Improving a minibinder against adenine phosphoribosyltransferase

The target is adenine phosphoribosyltransferase, a purine salvage enzyme that converts adenine to AMP. The site addressed here spans a helical patch near its N terminus, a strand near its C terminus, and neighbouring loops rich in acidic residues.

Target sequence: MLNYLSLIDTDTLGSRCDVTPLFANFEAFSALVEGIFAHFRETEFDYAAGIDALGFILGTAVAMRAKKGFISIRKGGKLPVETRSVQFVDYTGLQKSLEIRPDMLPRGARILLVDEWIETGTQVNAAIELIENQQCEVVGIAAINIDGNAVTNALIEKYNCYAAWMPAEG

Starting binder sequence: VKDLRDMTAEELLDFLREEAAAKGYRLNPLGGADPEAAARIFAAAYLGFERRERERRRERRRERS

All structures and binding outcomes described here are computed predictions, not measurements.

The 65-residue binder lays a short strand, Y25 to L27, alongside target W165 to P167. Its long second helix runs from the target's helical patch, around A28 and L32, past W165 to the acidic E119 and D147. Each round makes substitutions in the template, the best design so far, which at first is the starting binder.

Round 1 makes F42Y in the second helix, where the phenylalanine rests against target A164. The predicted interaction between the target and this variant is essentially unaffected. The tyrosine keeps the same contact, so its hydroxyl seems to be tolerated without adding much. The template stays.

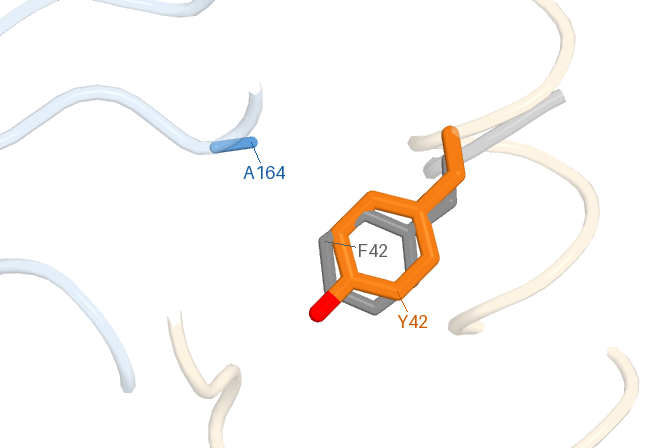
F42Y beside target A164, with the old side chain in gray, the new one in orange and the target in blue. Only one of the repeated predictions is pictured each time, with dashes for its possible hydrogen bonds; a bond that most other predictions lack is treated as absent in the text.

Round 2 makes L4A+Y25D. Binder L4 only grazes target Y4, while binder Y25 lies against target D147, W165, M166 and P167 and hydrogen bonds to the backbone of G148. With this pair, the binder is predicted to bind far more loosely, and it cannot be placed reliably on the target. Y25D is the likelier cause, since it removes a well-surrounded ring and puts a negative charge near target D147, but neither substitution is tested alone.

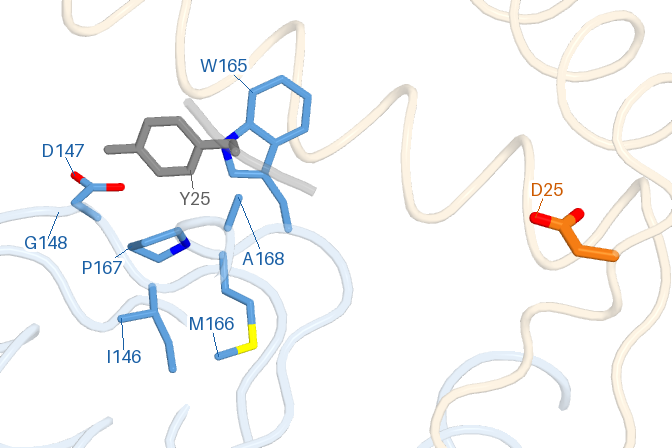
Y25D, overlaid on the template's pose, among target D147, G148, W165, M166 and P167.

Round 3 makes R40H+F42I. Binder R40 touches target Y4, N25 and A28, and binder F42 touches target A164. If the binder undergoes both substitutions, its complex is expected to form less readily. H40 contacts target Y4 and L7 and hydrogen bonds to the Y4 backbone, but leaves N25 and A28; I42 still meets target A164. The backbone hydrogen bonds from binder M7 to target Y4 and binder A45 to target N145 disappear. The smaller side chains may fill their sites less well, though the blame cannot be divided.

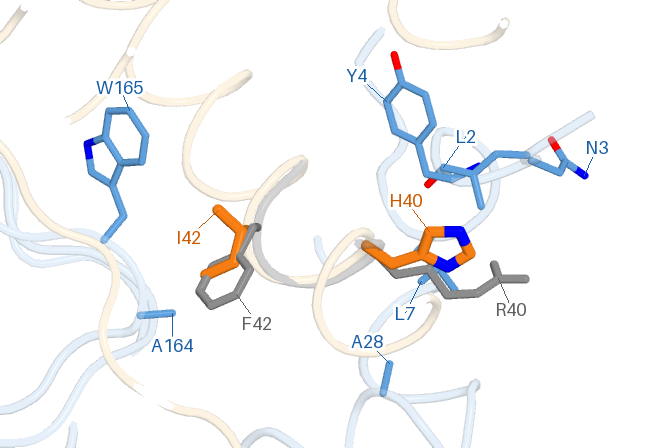
R40H+F42I with target Y4, L7, A28, A164 and W165.

Round 4 makes R5M in the binder's opening loop, where the arginine leans on target L5. All told, the variant is predicted to bind about as before. Methionine keeps that contact, suggesting that a nonpolar stretch of side chain suffices and the charge is dispensable. It is not carried forward.

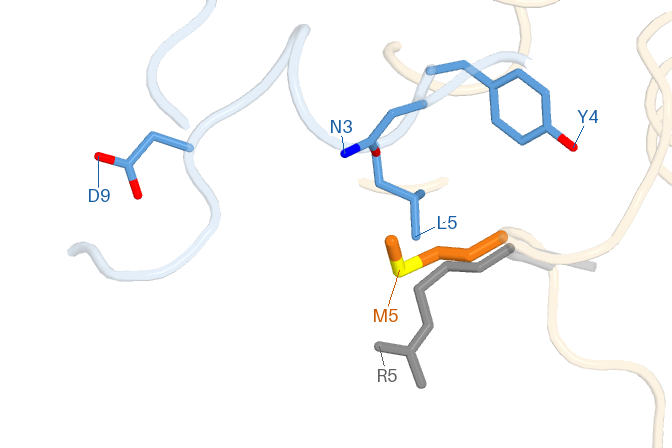
R5M near target Y4, L5 and D9.

Round 5 makes L47I at a helix position with no steady contact to the target. The modelled interaction is little affected. The isoleucine reaches target I8, but this small hydrophobic contact appears insufficient on its own, and the template is unchanged.

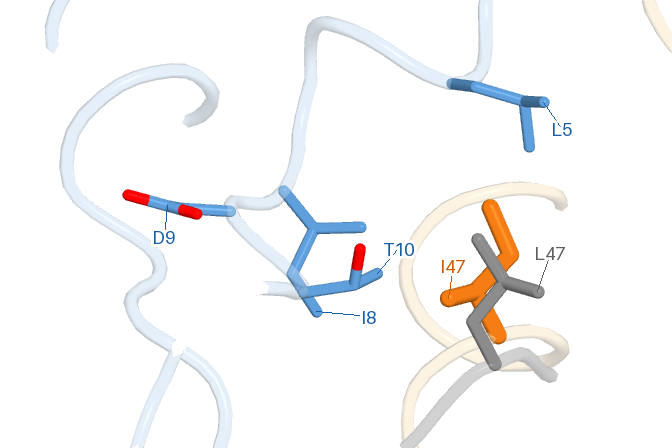
L47I near target L5, I8, D9 and T10.

Round 6 makes R52Y. The arginine lies against target W117 and E119 and forms a salt bridge with D147. With tyrosine here, the binder is predicted to hold the target more loosely. Of those contacts, only the one with E119 survives. A long, positively charged side chain probably suits this acidic patch better than a neutral ring.

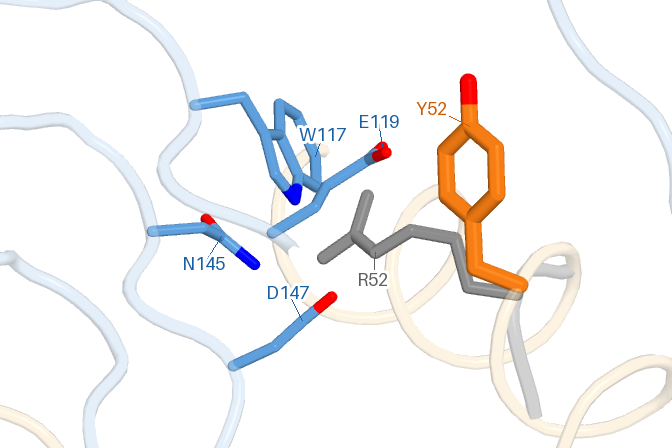
R52Y with target W117, E119, N145 and D147.

Round 7 makes R40F+L47I. In the template, binder R40 touches target Y4, N25 and A28, while binder L47 has no lasting partner. With both substitutions, the complex is expected to form more readily, and this variant becomes the template. F40 keeps the arginine's neighbours and adds target L5, I8, P21 and L22, while I47 meets target I8 and D9. Elsewhere, binder R51 gains a salt bridge to target D9, and binder M7 and L12 let go of target Y4. Because L47I alone changed little, the likely source of the gain is the phenyl ring settling into a largely hydrophobic patch, although the two substitutions may cooperate.

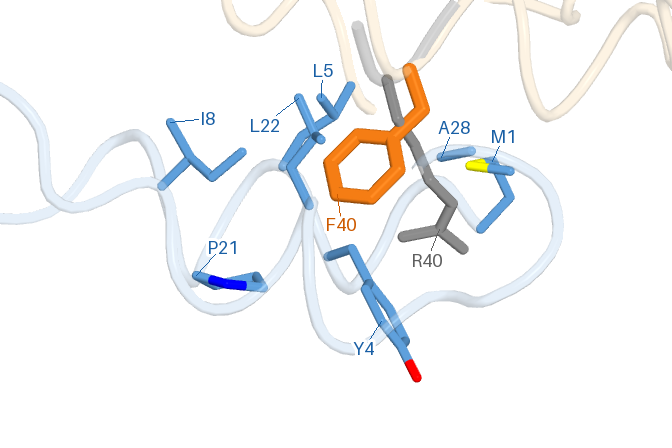
R40F among target Y4, L5, I8, P21, L22 and A28.

Round 8 makes N28E+F40R. Binder N28, just after the strand, touches target Y162 and hydrogen bonds to the backbones of A163 and A164; binder F40 occupies the hydrophobic patch. All told, this variant is predicted to bind more weakly. E28 keeps the backbone bond to target A164 but loses the bond to A163. R40 contacts target L2, L7, N25 and A28, giving up I8, P21 and L22 among others. This fits a preference for phenylalanine at binder position 40, though N28E may share the responsibility.

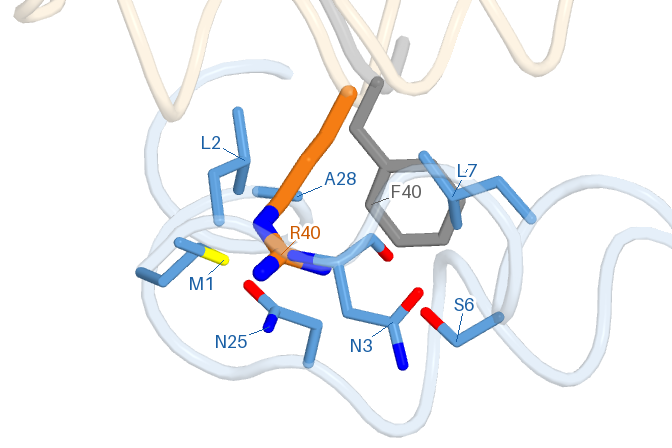
F40R with target L2, L7, N25 and A28.

Round 9 makes F49N+E59P. Binder F49 rests on target W165, and binder E59 has no steady contact. The computed interaction is about the same, so the template stays. N49 still touches target W165 and adds a hydrogen bond to D147, which may offset the loss of the ring. Proline usually disturbs a helix, but P59 lies near the binder's end and does not engage the target.

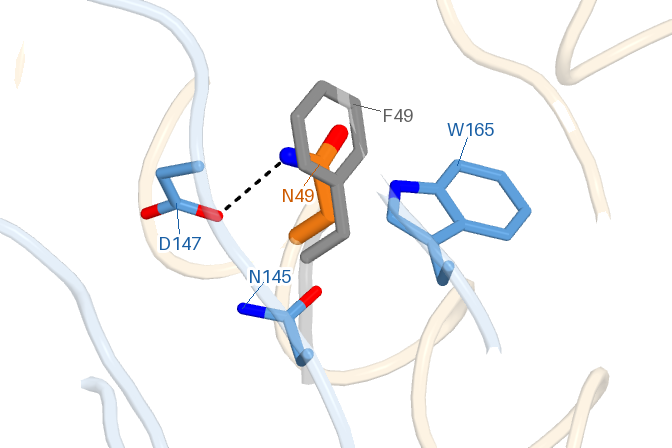
F49N beside target N145, D147 and W165.

Round 10 makes N28G, removing the side chain of the residue that contacts target Y162, A163 and A164. With glycine here, the binder is predicted to bind more tightly, and the variant becomes the template. The G28 backbone hydrogen bonds to target Y162 and pairs with the backbones of both A163 and A164. Glycine can adopt backbone angles that other residues find costly, which probably lets the binder extend its pairing along the target strand. The gain comes even though binder L30 and G31 lose their contacts around target A31 and L32.

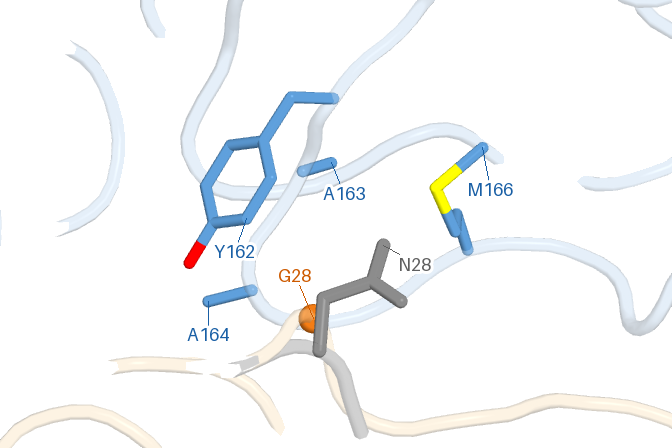
N28G alongside target Y162, A163, A164 and M166.

Round 11 makes A45L in the second helix, where the alanine's backbone hydrogen bonds to target N145. The predicted interaction suffers greatly. Leucine touches target W117, I144, A164 and W165, but the N145 bond is gone, and binder G28 loses its bonds to target Y162 and A163. The larger side chain probably acts as a wedge, shifting the binder where it needs to sit close. More contacts at one position can mean a poorer fit overall.

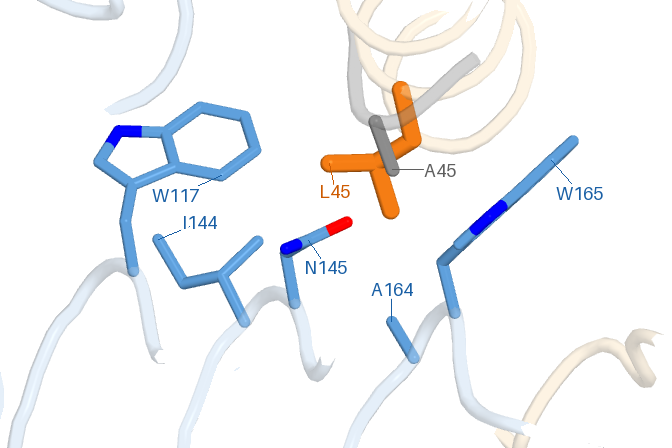
A45L among target W117, I144, N145, A164 and W165.

Round 12 makes F49H, again replacing the ring that lies on target W165. This binder is predicted to bind much like the template, which is retained. Histidine stays against W165 and also hydrogen bonds to it. Together with the asparagine variant, this suggests that the position accepts polar side chains that preserve the tryptophan contact.

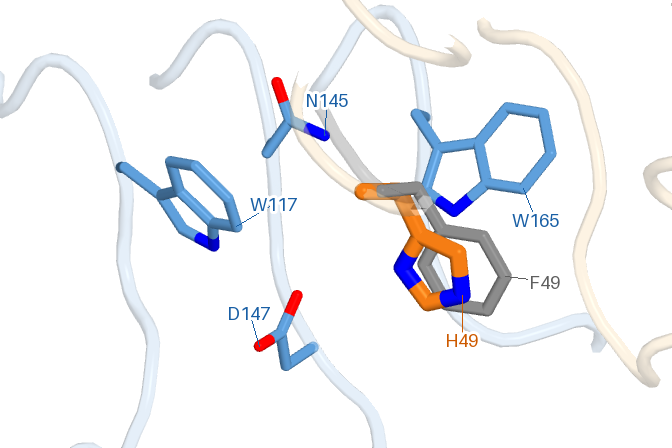
F49H with target W117, N145, D147 and W165.

Round 13 makes G31P at a binder loop position that now has no steady contact. If the binder takes this proline, the complex is expected to form about as readily. P31 touches target A38, but that peripheral contact and a presumably stiffer loop bring no clear advantage, so the glycine stays.

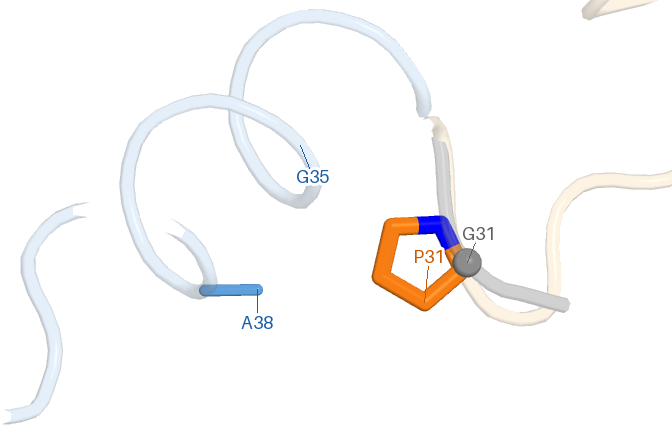
G31P near target G35 and A38.

Round 14 makes E63D near the binder's C terminus, away from the target. All told, the variant is predicted to bind no differently and is set aside. The aspartate makes no contact either, and shortening a distant side chain while keeping its charge would be expected to matter little.

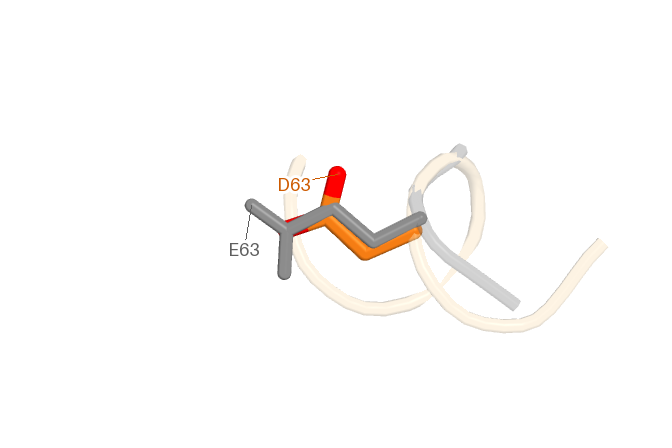
E63D, with no target residue close enough to be drawn.

Round 15 makes A44V, where the alanine just brushes target I8 and L22. The modelled interaction is largely unaffected, and the template stands. Valine makes fuller contact with both residues. There appears to be room for a little more bulk here, but no clear reward for supplying it.

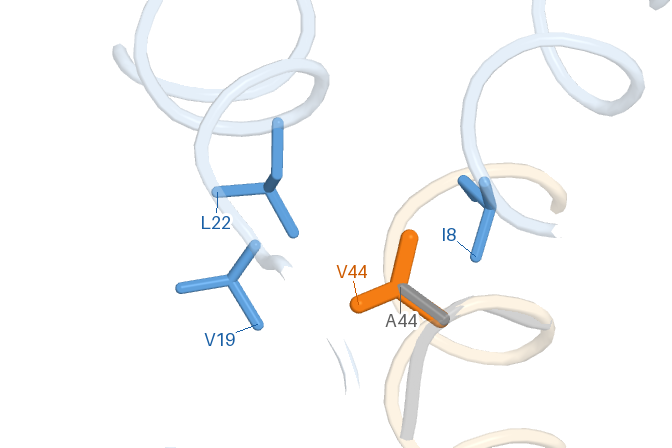
A44V beside target I8, V19 and L22.

Round 16 makes E36Y early in the second helix, where the glutamate's backbone hydrogen bonds to target Y4. With this substitution, predicted binding is about level with the template, which is kept. The tyrosine lies against target L2 and Y4 and the hydrogen bond is no longer seen, so one interaction may simply replace another.

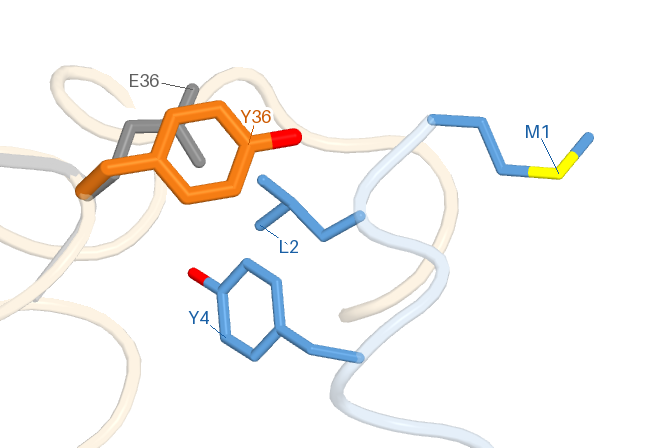
E36Y with target M1, L2 and Y4.

Round 17 makes A45L+R51K. Binder A45 has its backbone bond to target N145, and binder R51 hydrogen bonds to target T12 and the backbones of T10 and R16. If the binder undergoes both substitutions, the complex is expected to form far less readily. K51 bonds only to target T12. L45 again presses against target W117, I144, A164 and W165, and binder G28 again loses its bonds to target Y162 and A163. A45L alone was enough for a large predicted loss, so the effect of the lysine remains unclear.

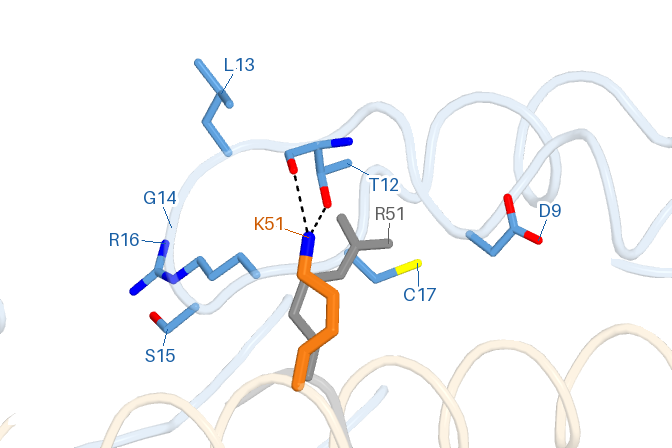
R51K beside target D9, T12, S15 and R16.

The best design overall is the template from round 10, which carries N28G+R40F+L47I. It is predicted to bind far better than the starting binder, and its interface is modelled with confidence.

Final binder sequence: VKDLRDMTAEELLDFLREEAAAKGYRLGPLGGADPEAAAFIFAAAYIGFERRERERRRERRRERS

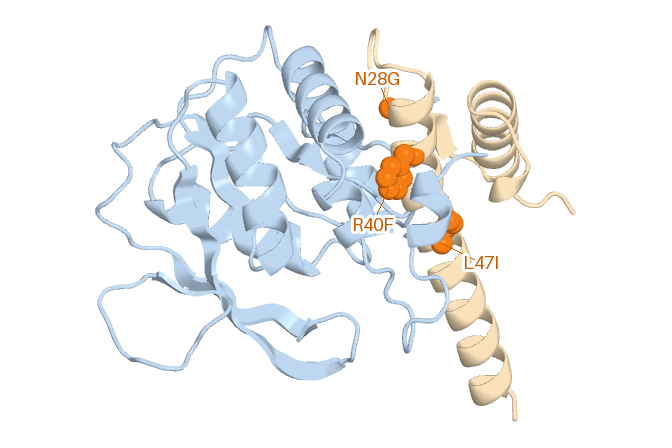
The whole final complex, with the target in pale blue, the binder in pale orange and the side chains changed by N28G+R40F+L47I as orange spheres.

The predictions favor a binder that pairs its backbone closely with the target's C-terminal strand. Glycine at binder position 28 extends that pairing, tyrosine at 25 appears to anchor it, and binder A20, L27, Y46 and F49 surround target W165. On the helical patch, they favor a hydrophobic ring at binder position 40, with phenylalanine faring better than arginine or histidine in the combinations tried, and nonpolar I41 beside it. Facing target E119 and D147, they favor arginine at binder position 52, with binder R56 adding further salt bridges.

Binder position 45 is best kept small, since both leucine variants are predicted to bind much more weakly. Also to be avoided are trading the charge at position 52 for a neutral ring and, probably, placing an acid at position 25. Binder positions 5, 31, 36, 42, 44, 47, 49, 59 and 63 each accept at least one substitution with little predicted effect, even where it adds a contact.